Scientist: Our minibinder covers a mostly helical surface of a DUF3861 domain-containing protein from Gammaproteobacteria, where hydrophobic residues and glycines lie among lysines and arginines.

The target is: MSTKSAHLFRISVEKIDGPADYAGTSAPLAFEVESHDDILAIVDRVRAGMAFTADEASALALGVKLLGGVVLTHRRDPLFADIQPALRGFIGNLKSRVASTASQGQWKESS

The starting binder is: QNPSSSELKEYFWLYLENNVWDTEFKGEDVVKEALEIYQKMSEEDREEVLKELEGKEEYKPFFEEFKKAIQ

Modelled complex:
């Protein structure tokens, strides 16, 4: 089904500092995600369109895309029943915010 | 067991919000998947969805391709 998708990404998480906890080894987490969108381009657009820090905007954009994919794949799982309307509204608001900033330079404080 | 038309409408919109981010839409797979959801709706709900889509400027590139797939 998705072998011909336009975009395949590897998501990696590596702990680079902090308490050495319990478990000892901090092997990086890595997994692959298919997406209809270029997730990196979306991250760039959110970074450019929000008043948040670049890291916060990146975390937000990536988190929303990853969560949305899982929710849609498992939409009938009761775990996700209550979140779906809220997620729809949130994604729509985020996209609107990003589009508004990109098209209206007057909205930006000069930077 | 079978999703109601109302559930299919909610799924359709969540699917679009999550997967239609570009104003220059190029995703043939997205159109096909959205069509599969759309076709399971009642006729009344399909008409409502098309009317709502037509009114949303941000979805205009998607809507142009989606209309081609309906015929």
């Amino acid at each position: 089904m998705s072998t011909k998708s336009a975009h395949l990404f590897r998501i990696s998480v590596e702990k680079i500092d902090g308490p050495a906890d319990y478990a000892g080894t901090s092997a990086p987490l890595a997994f692959e995600v298919e997406s209809h969108d270029d997730i990196l381009a979306i991250v760039d657009r959110v970074r450019a369109g929000m008043a948040f820090t670049a890291d916060e905007a990146s975390a937000l954009a990536l988190g929303v895309k990853l969560l949305g994919g899982v929710v849609l794949t498992h939409r009938r799982d009761p775990l996700f029943a209550d979140i779906q309307p809220a997620l729809r509204g949130f994604i729509g608001n985020l996209k609107s915010r990003v589009a508004s900033t990109a098209s209206q330079g007057q909205w930006k404080e000069s930077s | 067991q079978n999703p109601s038309s109302s559930e299919l409408k909610e799924y359709f919109w969540l699917y679009l919000e999550n997967n239609v981010w570009d104003t220059e839409f190029k995703g043939e797979d997205v159109v096909k998947e959205a069509l599969e959801i759309y076709q399971k709706m009642s006729e009344e709900d399909r008409e409502e969805v098309l009317k709502e889509l037509e009114g949303k400027e941000e979805y205009k590139p998607f809507f142009e391709e989606f209309k081609k797939a309906i015929q």

Colleague: All structures and outcomes here are computed; none is measured. The binder's first helix lies along target L72, R88 and I91, and the following loop sets W21 against target I42 and L94.

Scientist: What does E17Q do in that helix?

Colleague: The modelled interface deteriorates. Glutamine keeps the packing on target I91 and the backbone hydrogen bond to target K95, but loses the salt bridge to that lysine, suggesting the charge matters.

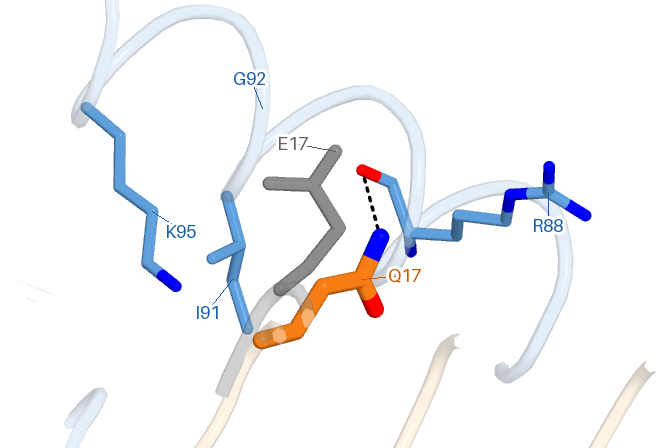
E17Q beside target R88, I91 and K95, with the old side chain gray, the new orange and target residues blue. Only one of the repeated predictions is pictured each time, with dashes for its possible hydrogen bonds; the text goes by what most predictions agree on, which may be fewer bonds.

Scientist: And E17D, with E52D in the third helix?

Colleague: A predicted loss. Both acids shorten, and their respective salt bridges to target K95 and R88 disappear, probably for lack of reach.

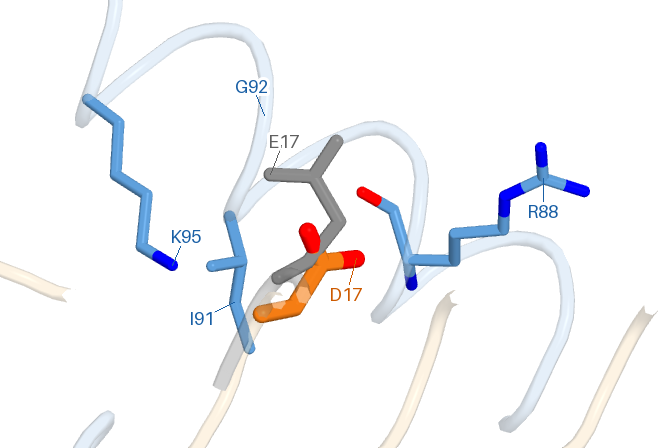
E17D near target R88, I91 and K95.

Scientist: What about Y15L, D22Q and D29A, spanning the first two helices?

Colleague: They are predicted to destabilize the complex. Leucine still meets target L72 but lacks tyrosine's hydrogen bond to target H36. Loop residue 22 trades its salt bridge with target R45 for contact with target A99, while position 29 stays peripheral.

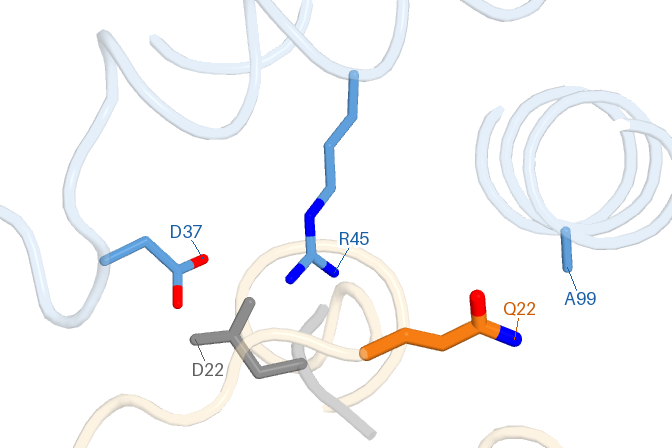
D22Q with target D37, R45 and A99.

Scientist: Y11F, L14E and E17G, all in the first helix?

Colleague: The modelled interface deteriorates, with no reliable placement of the binder. Originally, Y11 lies against target L72 and R75, and L14 against target L72, Q84, L87 and R88. A charge at that leucine patch may hurt, as may removing E17's side chain.

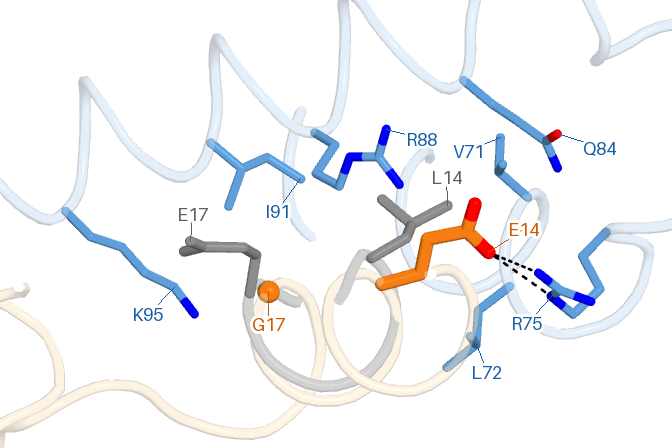
L14E and E17G with target L72, R88, I91 and K95.

Scientist: How does D29N fare in the second helix?

Colleague: Predicted binding is essentially unchanged. Aspartate only grazes the target; asparagine hydrogen-bonds to the backbone of target T3 and touches target K4, without evident benefit. The starting binder remains the working design.

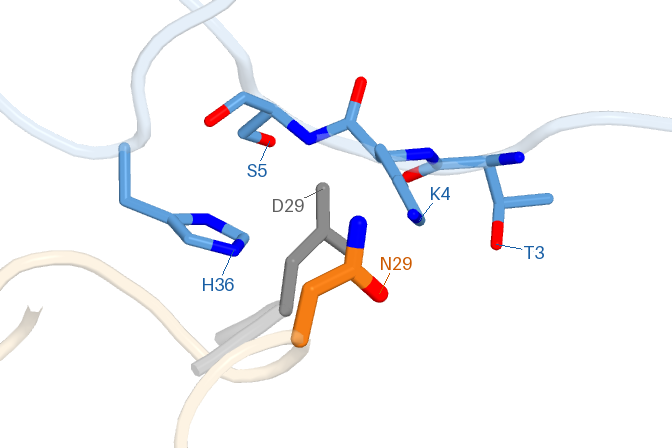
D29N near target T3, K4, S5 and H36.

Scientist: Y11L with L14W?

Colleague: A large predicted loss, and the mutant's pose is uncertain. Both original residues meet target L72. Tryptophan may be too bulky there, or leucine too small to replace tyrosine.

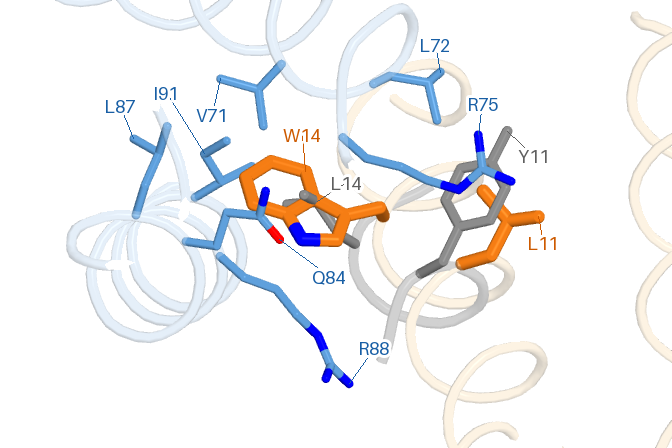
L14W and Y11L with target L72, R75, L87 and R88.

Scientist: N18H, late in the first helix?

Colleague: The modelled interface improves. Histidine keeps the backbone hydrogen bond to target K65 and the contacts with target G68 and L72, and adds packing against that lysine. Its flat ring plausibly covers the shallow surface by the glycine better. This becomes the working design.

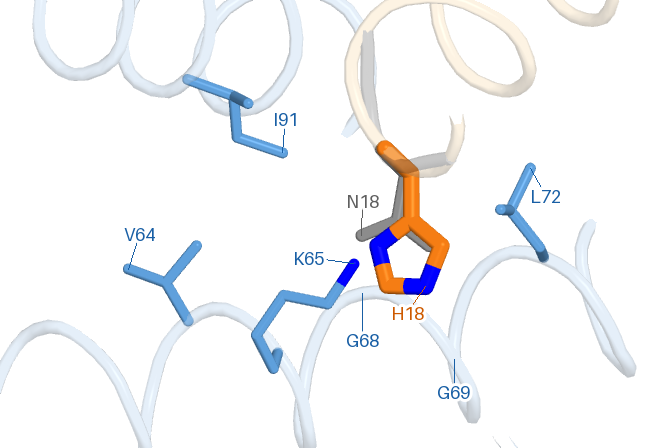
N18H among target K65, G68, G69 and L72.

Scientist: What does E17D do alone on that background?

Colleague: It is predicted to destabilize the complex. The salt bridge to target K95 disappears again, and binder L14 loses packing too. Negative charge apparently needs glutamate's length here.

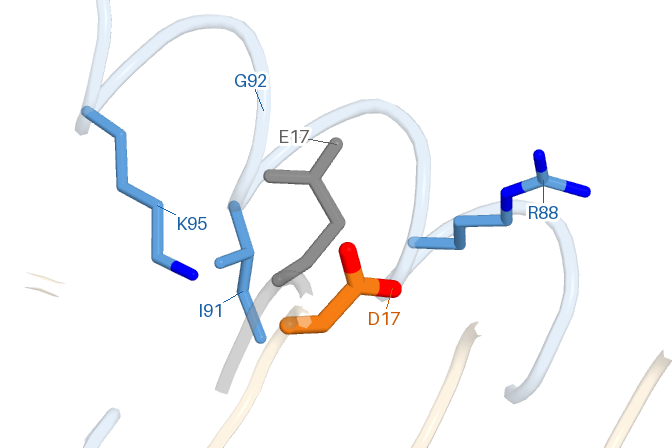
E17D beside target R88, I91 and K95.

Scientist: Y15E and E17Q, plus V30A in the second helix?

Colleague: The modelled interface deteriorates sharply. Position 15 exchanges packing on target L72 for a salt bridge to target R75, Q17 reduces the bridge with target K95 to a hydrogen bond, and alanine scarcely reaches target H36, which valine covers. The new charge pair seemingly cannot repay those losses.

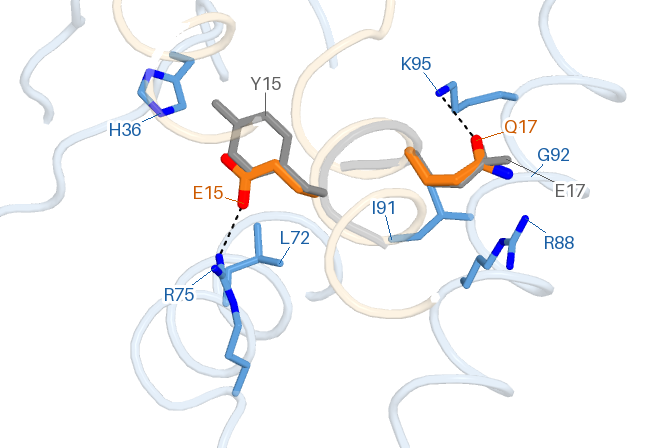
E17Q and Y15E with target H36, L72, R75 and K95.

Scientist: L14T with the loop substitution W21K?

Colleague: A large predicted loss, with no dependable pose. In the working design, W21 contacts target D37, I42, V46, K65, L94 and K95. Lysine probably suits that hydrophobic, lysine-flanked site poorly, though threonine also removes hydrophobic surface at position 14.

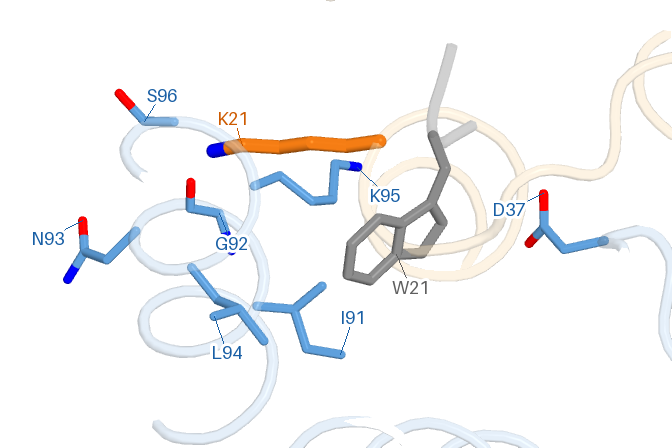
W21K laid onto the earlier design's pose, near target D37, I91, L94 and K95.

Scientist: And W21Y?

Colleague: The modelled interface deteriorates. Tyrosine stays at the site but loses target V46 and L94, along with the backbone hydrogen bond to target R45. The larger indole appears to fill it better.

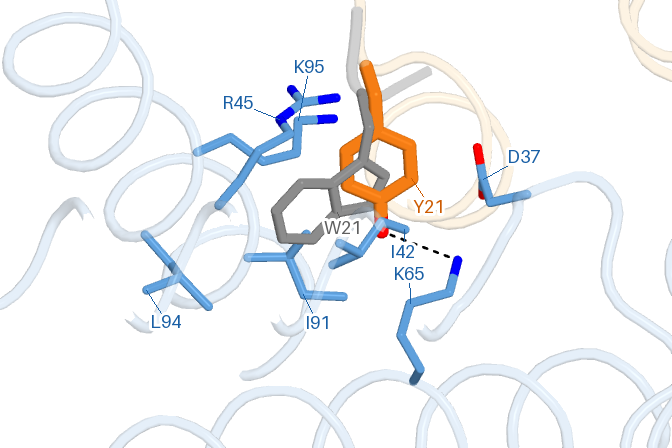
W21Y among target I42, R45, K65, L94 and K95.

Scientist: What of E7H, D22N and E33R?

Colleague: Together they are predicted to destabilize the complex. The working design's salt bridge from first-helix E7 to target R76 goes, as does the hydrogen bond from second-helix E33 to target H36. Position 22 stays marginal. Removing acids may be costly against this basic surface.

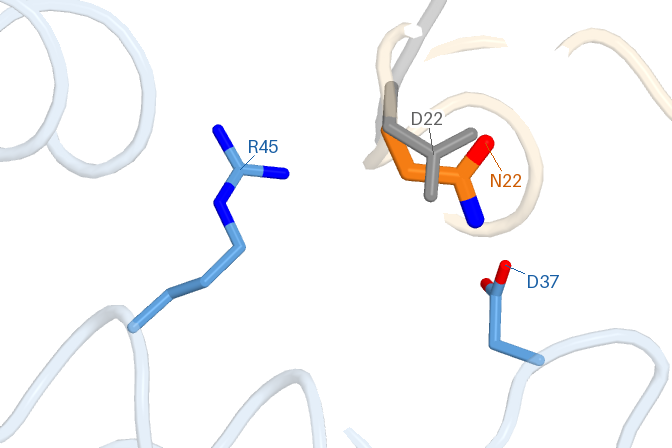
D22N near target D37 and R45.

Scientist: P3W near the N-terminus, with L14I and W21R?

Colleague: The predicted loss is large, and the binder cannot be placed with confidence. P3 only brushes target R76, so disrupted hydrophobic packing at positions 14 and 21 is the likelier cause, though no substitution is isolated.

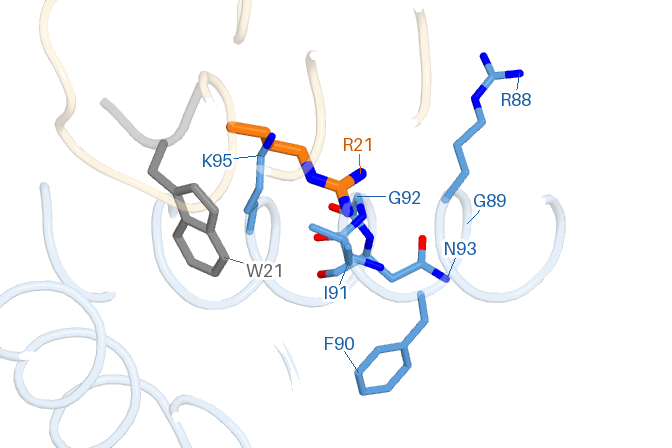
W21R laid onto the earlier design's pose, near target R88, I91 and K95.

Scientist: D22G in the loop?

Colleague: The modelled interface holds steady. In the working design, aspartate merely skims target R45, as does glycine, so there seems little to lose. D22 stays.

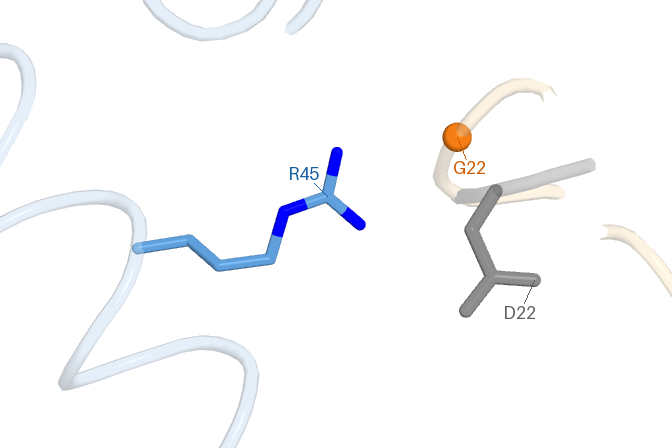
D22G beside target R45.

Scientist: E7I and L16M in the first helix?

Colleague: A predicted loss. Position 16 gains a backbone hydrogen bond to target K95, but isoleucine cannot keep the salt bridge to target R76. As with the E7H mutant, this suggests the glutamate is useful.

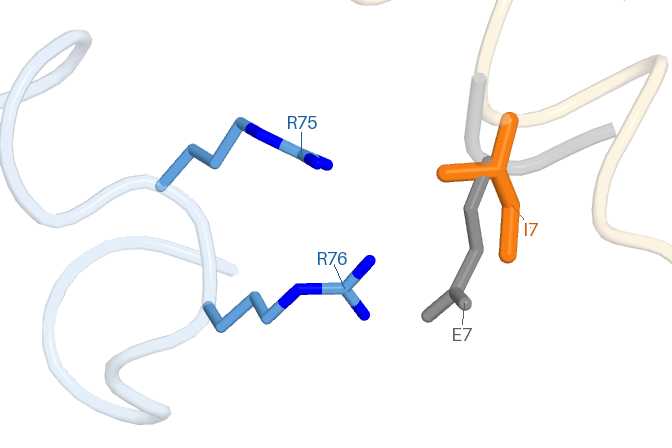
E7I near target R75 and R76.

Scientist: N2P and P3E in the N-terminal loop?

Colleague: The pair is predicted to stabilize the complex. Position 2 still hardly meets target R76, but E3 now rests against it and forms a salt bridge with target R75. That charge pairing is the likely reason, although P2 may shape the loop. Both join the working design.

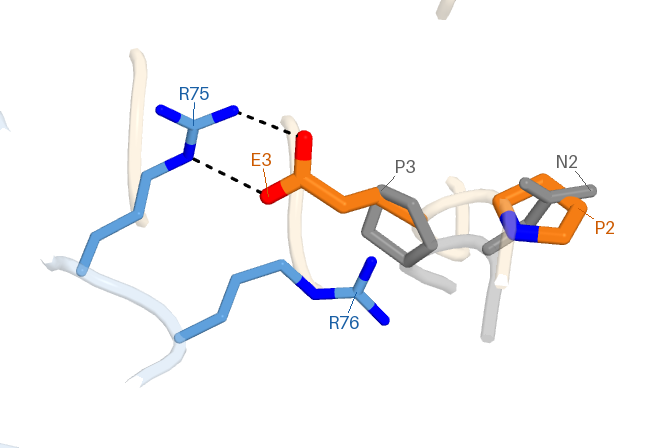
P3E and N2P beside target R75 and R76.

Scientist: N19Y, at the end of the first helix?

Colleague: The prediction stays about level. Tyrosine keeps contact with target H36 and adds target D37, while binder W21 loses target K65 and binder D29 loses a hydrogen bond to target H36. The changes may cancel, and N19 stays.

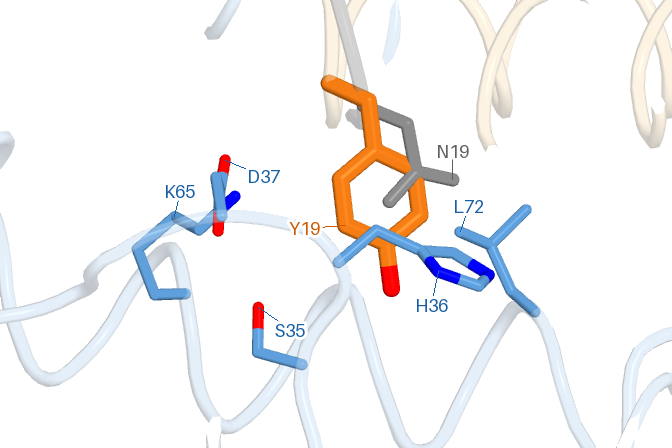
N19Y near target H36, D37 and K65.

Scientist: W13H in the first helix, with V20G and G27D in the following loop?

Colleague: A predicted gain, and all three are kept. H13 retains tryptophan's packing on target R88 and adds a hydrogen bond to it. Position 27, previously without lasting contact, hydrogen-bonds to target H36 as binder D29 lets go. G20 loses the backbone hydrogen bond to target K95, and binder W21 loses target K65. The new polar contacts may outweigh these losses, but no substitution can take sole credit.

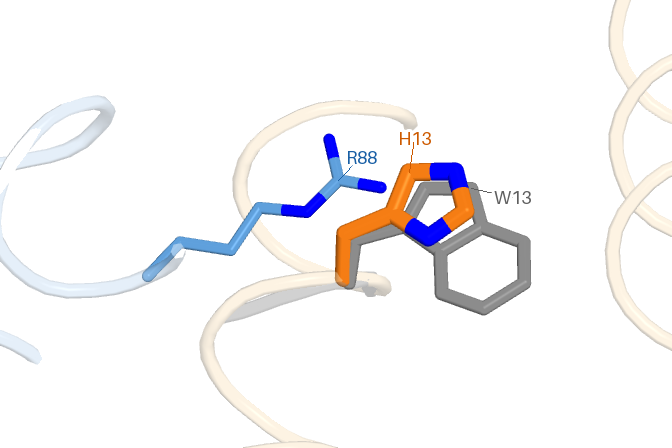
W13H beside target R88.

Scientist: Which design is best overall?

Colleague: The one carrying N2P, P3E, W13H, N18H, V20G and G27D, a large predicted gain over the start with a confidently modelled interface.

Its sequence is: QPESSSELKEYFHLYLEHNGWDTEFKDEDVVKEALEIYQKMSEEDREEVLKELEGKEEYKPFFEEFKKAIQ

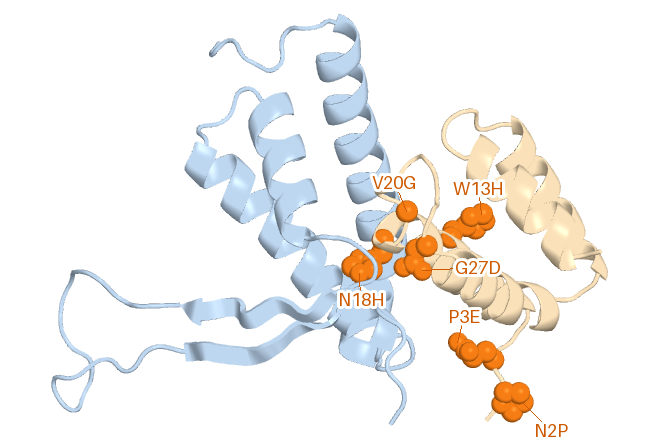
The final complex, with the target pale blue, the binder pale orange and side chains that differ from the start as orange spheres.

Scientist: So what does this target want from a binder?

Colleague: The predictions favor a hydrophobic center: binder Y11, L14 and Y15 around target L72, histidine at 18 against target K65 and G68, and tryptophan at 21 reaching target I42, V46 and L94. Around it, they favor glutamates at binder positions 3, 7 and 17, paired with target R75, R76 and K95 respectively. Hydrogen-bonding side chains complete the rim, with binder H13 meeting target R88, and binder Y15, D27 and E33 meeting target H36.

They disfavor shortening or neutralizing E17 and shrinking W21. Judging from combined substitutions, it also seems best to avoid replacing L14 or Y15, removing E7's charge, or putting a positive charge at 21. Binder positions 19, 22 and 29 appear more tolerant.